Q: What is the target, and where does the binder sit on it?

The target sequence: MDINQLILLVKSKIEQKILTQSILIKDNTYLHKKHLSHQEGKFHLKMIIKSDELKKHNKLQATRIIYNILDEEIKEYIHSLEILVN

The starting binder, a 93-residue miniprotein: NELEDSDIIIRFPPGDAMADIFARLLNGEINVAQATAIAAEEGVTLVREEFYEAVDKKTGEKTAVLRLTYSSGATLVLRLSKDELRELFPPPN

Computed backbone of the complex, before any changes:
Amino acid sequence: MDINQLILLVKSKIEQKILTQSILIKDNTYLHKKHLSHQEGKFHLKMIIKSDELKKHNKLQATRIIYNILDEEIKEYIHSLEILVN
Amino acid sequence: NELEDSDIIIRFPPGDAMADIFARLLNGEINVAQATAIAAEEGVTLVREEFYEAVDKKTGEKTAVLRLTYSSGATLVLRLSKDELRELFPPPN
Repeated sequence: MDINQLILLVKSKIEQKILTQSILIKDNTYLHKKHLSHQEGKFHLKMIIKSDELKKHNKLQATRIIYNILDEEIKEYIHSLEILVN
Repeated sequence: NELEDSDIIIRFPPGDAMADIFARLLNGEINVAQATAIAAEEGVTLVREEFYEAVDKKTGEKTAVLRLTYSSGATLVLRLSKDELRELFPPPN
């Protein structure tokens, strides 16, 4: 699993469960100037999600929803996750 | 300040047990004391629990920041309203 495949997977899983106006996923791991396709470590992601559906929830509830959608990816591939819901 | 543009920050160094523990905490299945007790069974102890007030730069609203740091390096940082804090901690009394 490389970082681009991970970003596409994460975006797809969120969009399958939540109606979003936009979703931006940033990879901060790439700033260390390494190819990430075969790295043993986990990746660093920041997610900026615009969703009227998520905005019906408070921040904690929105975070729960996202965390539960991505629980496998968080365990397997993600070292650090930042979330902003707009 | 790491939370200026984020609602939540989660870090998972080696020692994946905390990822499951944080999931259960966020889902309301356990509280912080219970999460810390379960972590201790895995050899991971709570090192720091910090509360402070912050201001949301976009809205000007006062928020509370909770930072939990565990001995493995696992970290949970939440920018919460007072109501959200009440969900994670039992009401007083």

A: The target is a bacterial BolA family transcriptional regulator. The binder's first strand pairs with the target's backbone from His79 to Ile83, while its first and third helices meet the target helix bearing Lys59, Leu60, Arg64 and Tyr67. None of these binders has been made or assayed, so structures and outcomes alike are computed.

Q: What do E2N, I8M, I10L and A23K do together?

A: Binder Glu2 has no stable contact. In the first strand, Ile8 touches target Thr63 and Ile83, and Ile10 touches target Tyr67, as does Ala23 in the first helix. The predicted effect is positive, and this candidate becomes the template, the design that further mutations build on. Met8 reaches target Tyr67, Leu10 adds target Leu81, and Lys23 forms a salt bridge with target Asp71. Binder Phe22 also joins the packing around the tyrosine. Fuller burial and charge pairing may both help.

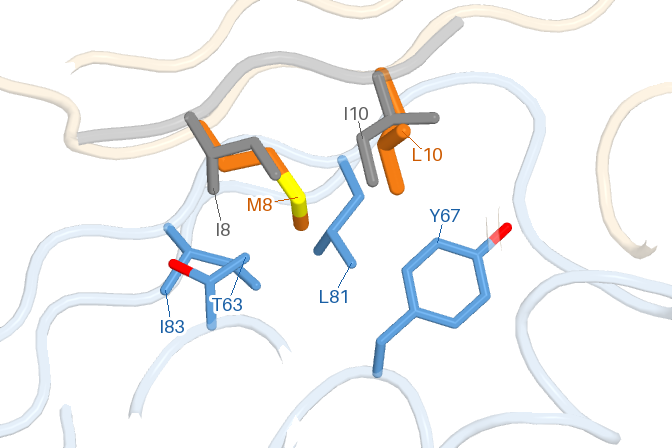
I8M and I10L, with old side chains in gray and new ones in orange, beside target Thr63, Tyr67, Leu81 and Ile83 in blue. Dashes in these pictures mark polar contacts in a single prediction; the text goes by what most predictions agree on, which may be fewer bonds.

Q: What about P13F, P14E and L26N?

A: Binder Pro13 ends the first strand, grazing target His79, and Pro14 touches target Gln39. Leu26, in the first helix, lies against target Tyr67 and hydrogen-bonds through its backbone to target Arg64. Predicted affinity is far lower, and no reliable pose emerges. Losing a hydrophobic neighbor of the tyrosine could matter, but so could replacing the prolines.

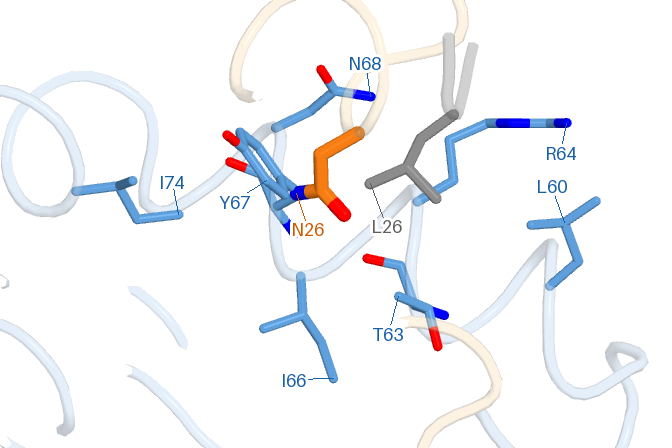
L26N laid onto the template's pose, near target Thr63, Arg64 and Tyr67.

Q: How do R11H, F12Y and K58E fare?

A: On the binder's strand, Arg11 touches target Ser80 and Phe12 touches target Ile74, while its loop residue Lys58 has no lasting partner. The modelled interface deteriorates. His11 hydrogen-bonds to target Ser80, Tyr12 bonds to the backbone of target Ile74 and Ile78, and Glu58 pairs with target Lys55. However, binder Leu10 and Phe22 lose their recently gained packing, which the polar contacts may not repay.

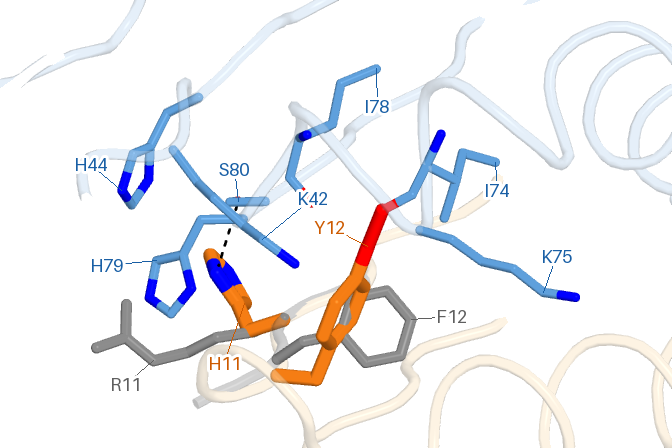
F12Y and R11H beside target Ile74, Ile78, His79 and Ser80.

Q: And P14R with L26A?

A: These replace the proline beside target Gln39 and the leucine against target Tyr67. The predicted effect is strongly negative, with no dependable placement of the binder. Alanine may be too short to cover the tyrosine, though the loop mutation could also be responsible.

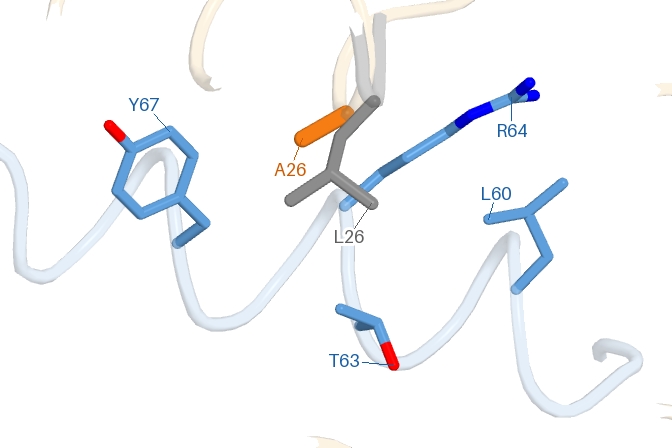
L26A near target Leu60, Thr63, Arg64 and Tyr67.

Q: What happens with D7P, I9M and R79K?

A: Binder Asp7 forms a salt bridge with target Lys59 and hydrogen-bonds to the backbone of target Ile83 and Val85. Ile9 touches target Glu82, and Arg79, in the fourth strand, skims target Lys59. Predicted affinity is lower. Met9 and Lys79 keep similar contacts, but Pro7 loses the salt bridge and the hydrogen bonds. Proline lacks a backbone amide hydrogen, so it probably suits strand pairing poorly.

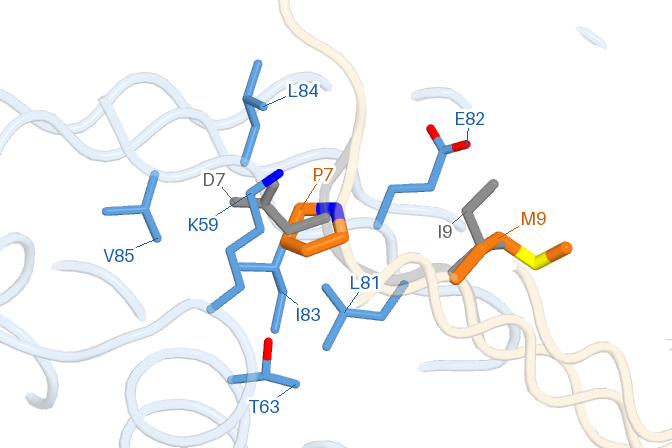
D7P and I9M beside target Lys59, Glu82, Ile83 and Val85.

Q: What do S6G, L10F and L26Q give?

A: Binder Ser6, just before the strand, hydrogen-bonds to target Glu82. Leu10 and Leu26 both touch target Tyr67, and Leu10 also meets target Leu81. The modelled interface deteriorates sharply, leaving the pose uncertain. Crowding by phenylalanine, a looser loop and a polar residue at position 26 are all possible causes.

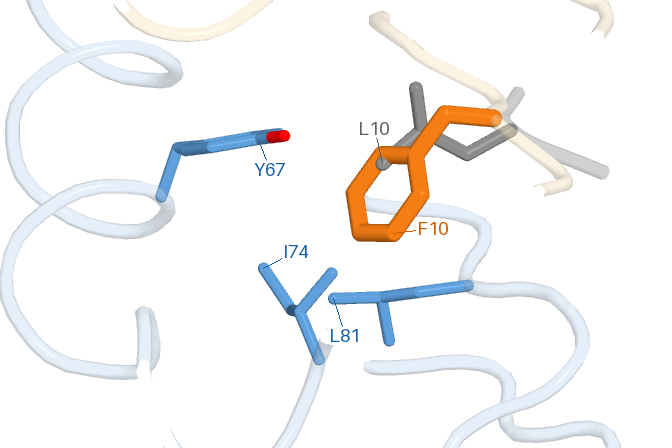
L10F among target Tyr67, Ile74 and Leu81.

Q: What if N2E, M8I and K23A restore those starting residues?

A: Binder Asn2 has no stable partner, Met8 touches target Thr63, Tyr67 and Ile83, and Lys23 pairs with target Asp71. Predicted affinity is much lower. Ile8 packs only against target Thr63, the salt bridge disappears, and binder Phe22 leaves the tyrosine. This candidate retains I10L, so that mutation alone does not seem to explain the earlier gain.

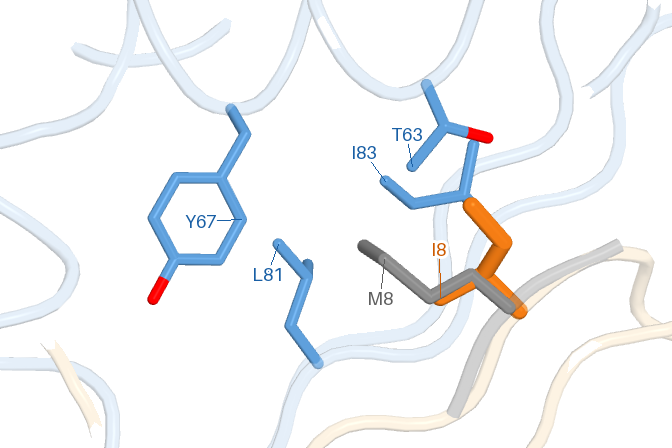
M8I beside target Thr63, Tyr67, Leu81 and Ile83.

Q: How about L26P, R79E and E84F?

A: Binder Leu26 covers target Tyr67, and Arg79 lies at the edge of target Lys59. Glu84, in the third helix, touches target Asn58 and hydrogen-bonds to the backbone of target Lys59. The predicted effect is heavily negative, and the binder cannot be placed with confidence. Proline may distort the first helix, and a phenylalanine side chain cannot replace glutamate's hydrogen bond.

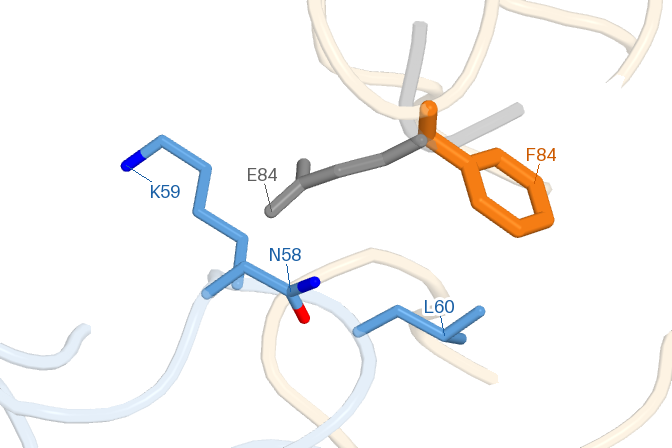
E84F laid onto the template's pose, beside target Asn58, Lys59 and Leu60.

Q: What comes of K23R, L26Q and L88I?

A: Binder Lys23 and Leu26 flank target Tyr67, with the lysine paired to target Asp71, and Leu88 in the third helix touches target Leu60. Predicted affinity is far lower, without a trustworthy pose. Glutamine at 26 is the largest chemical change and thus a suspect, but its effect is not isolated.

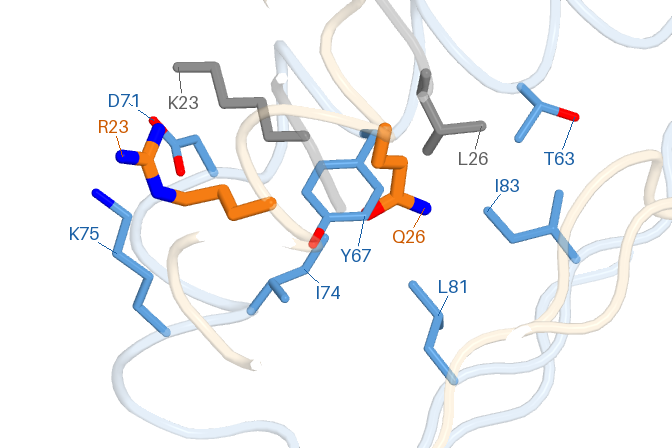
K23R and L26Q laid onto the template's pose, near target Thr63, Tyr67 and Asp71.

Q: And P13V, G15A and L88M?

A: Binder Pro13 brushes target His79, Gly15 sits in a loop without a steady partner, and Leu88 meets target Leu60. The predicted effect is negative. Val13 rests against target His79 and Met88 keeps the leucine contact, but binder Met8 and Phe22 lose target Tyr67, and binder Ser6 loses its hydrogen bond. These indirect losses may outweigh the gains, which include a salt bridge from binder Glu87 to target Arg64.

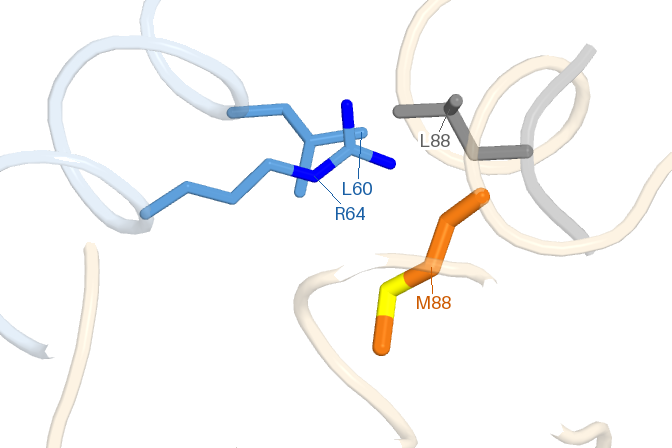
L88M beside target Leu60 and Arg64.

Q: Where do I9P and P14V lead?

A: Binder Ile9 lies in the middle of the paired strand against target Glu82, and Pro14 touches target Gln39. Predicted affinity is much lower, and no convincing pose appears. A proline within the strand may break its pairing, though the valine could share the blame.

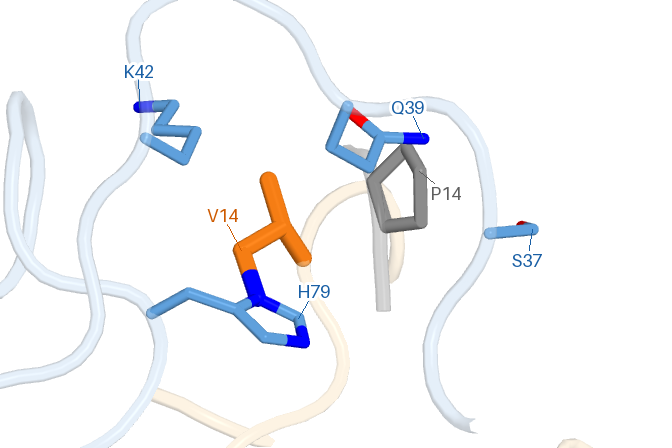
P14V near target Ser37, Gln39, Lys42 and His79.

Q: What do L3E and F12I do?

A: Binder Leu3, in the opening loop, has no regular contact. Phe12 touches target Ile74 and pairs its backbone with target His79. The modelled interface improves, making this candidate the template. Ile12 keeps the backbone bonds but loses the packing, and Glu3 finds no steady partner, so local contacts do not explain the result. The benefit may lie elsewhere: binder Met8 reaches target Leu81, and binder Asp56 and Glu87 form salt bridges with target Lys59 and Arg64, respectively.

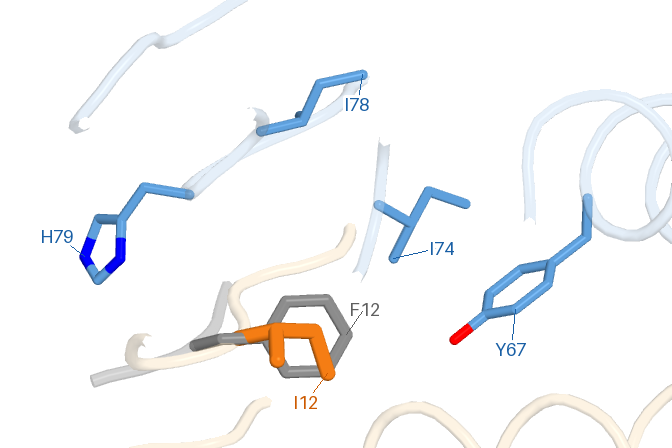
F12I beside target Tyr67, Ile74, Ile78 and His79.

Q: How do N27D, R79F and E87Q turn out?

A: Binder Asn27, in the first helix, hydrogen-bonds to target Asn68. Arg79 sits near the similarly charged target Lys59, and Glu87 touches target Leu60 and pairs with target Arg64. The predicted effect is negative. Asp27 keeps its hydrogen bond and touches target Arg64, but Phe79 and Gln87 make only glancing contact. The lost salt bridge is a plausible cause.

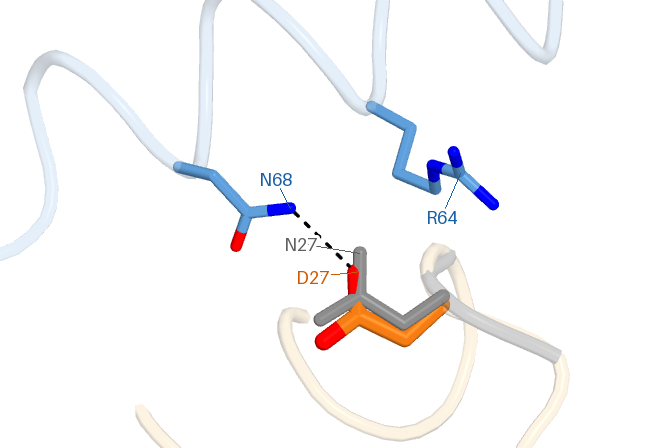
N27D beside target Arg64 and Asn68.

Q: What about F22Q with K23N?

A: Binder Phe22 and Lys23 both lie against target Tyr67, and the lysine also pairs with target Asp71. The modelled interface deteriorates severely, and the pose is unresolved. These polar amides probably cover the tyrosine poorly, and asparagine offers no charge to the aspartate.

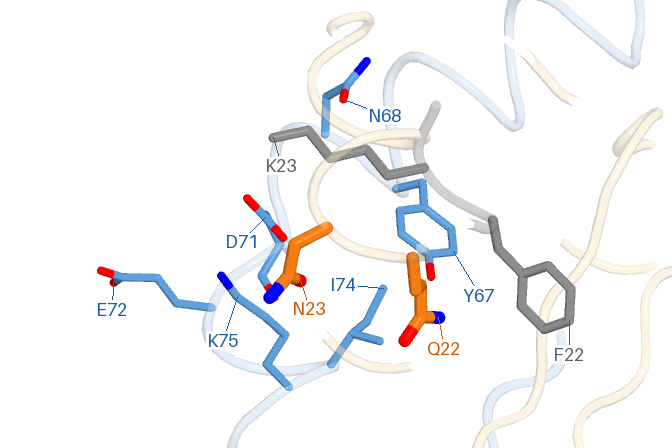
K23N and F22Q laid onto the template's pose, near target Tyr67, Asn68 and Asp71.

Q: And D7M with K23F?

A: Binder Asp7 and Lys23 form salt bridges with target Lys59 and Asp71, respectively. Predicted affinity is lower. Met7 packs broadly, including against target Ala62, Thr63 and Val85, and Phe23 touches target Tyr67, Asn68 and Asp71. Both salt bridges vanish, along with that of binder Asp56, and the added packing apparently does not compensate.

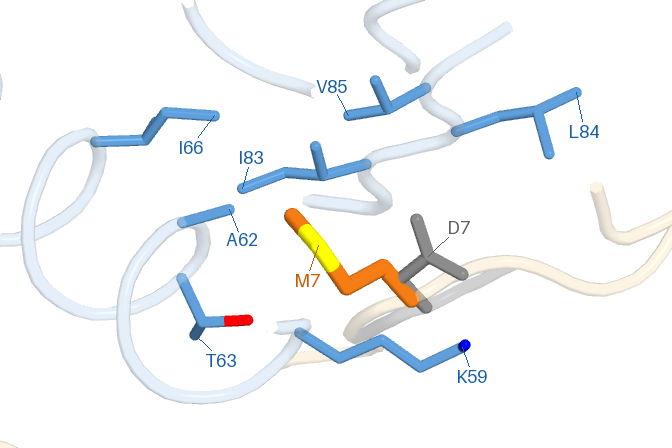
D7M among target Lys59, Ala62, Thr63, Ile83 and Val85.

Q: What happens with P13H, P14L and R79Q?

A: Binder Pro13 grazes target His79, Pro14 now touches target Lys42, and Arg79 holds a positive charge near target Lys59. The predicted effect is positive, and this candidate becomes the template. The pose shifts, with the strand pairing sliding by two residues. Leu14 takes over the backbone bonds to target His79, His13 touches target His79 and Ser80, and Gln79 rests against target Lys59. Binder Asp7 loses its salt bridge but pairs with target Val85, while binder Ile9 reaches target Lys59 and Ala62. Removing the prolines may allow longer pairing, and glutamine may ease charge repulsion.

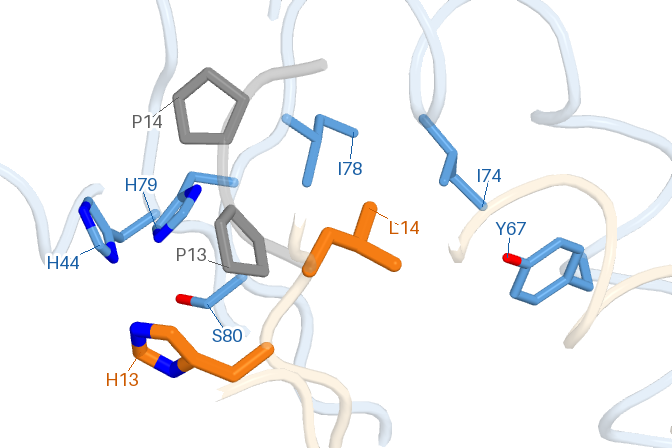
P13H and P14L, with the old binder laid onto the new pose, near target Ile78, His79 and Ser80.

Q: How do M8V and R11H fare?

A: In the shifted strand, binder Met8 touches target Leu84 and Arg11 forms a salt bridge with target Glu82. Predicted affinity is far lower. Val8 and His11 keep those neighbors, but the salt bridge disappears and binder Ile9 loses target Thr63. The missing charge pair is a likely contributor, though valine may also play a part.

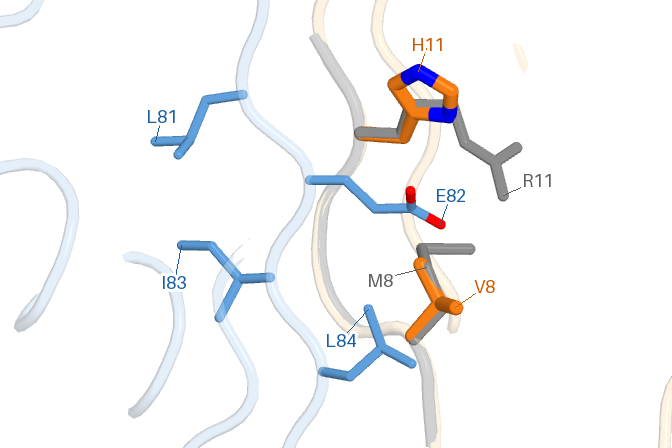
R11H and M8V beside target Leu81, Glu82, Ile83 and Leu84.

Q: Which design comes out best, and what does this target want from a binder?

A: The best carries E2N, L3E, I8M, I10L, F12I, P13H, P14L, A23K and R79Q. Its predicted affinity is far higher than the starting binder's, and its interface is modelled with confidence.

Its sequence: NNEEDSDMILRIHLGDAMADIFKRLLNGEINVAQATAIAAEEGVTLVREEFYEAVDKKTGEKTAVLRLTYSSGATLVLQLSKDELRELFPPPN

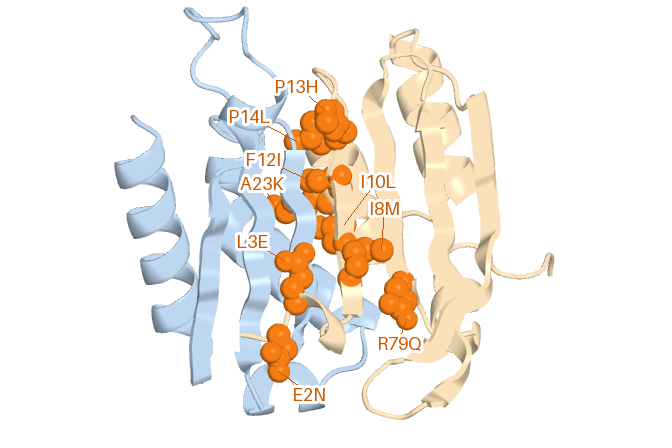
The final complex, with the target pale blue, the binder pale orange and side chains that differ from the start as orange spheres.

The predictions favor a binder strand that pairs with the target from His79 to Val85, without prolines from position 7 to 14. In that arrangement, aliphatic side chains at binder positions 9, 10 and 12 cover target Thr63, Tyr67, Leu81 and Ile83, while binder Arg11 meets target Glu82.

On the binder's first helix, they favor hydrophobic Phe22 and Leu26 around target Tyr67, with Lys23 reaching target Asp71. Acidic binder residues line the rim: Glu3 pairs with target Lys26 and Lys46, Asp20 with target Lys75, Asp56 with target Lys59, and Glu87 with target Arg64. Binder Glu84 hydrogen-bonds to the start of the target helix.

The predictions disfavor uncovering target Tyr67 or swapping the charged residues at binder positions 7 and 23 together for hydrophobic ones. Every candidate replacing binder Leu26 lacks a reliable pose, though each carries other mutations too, so keeping that leucine is the cautious choice.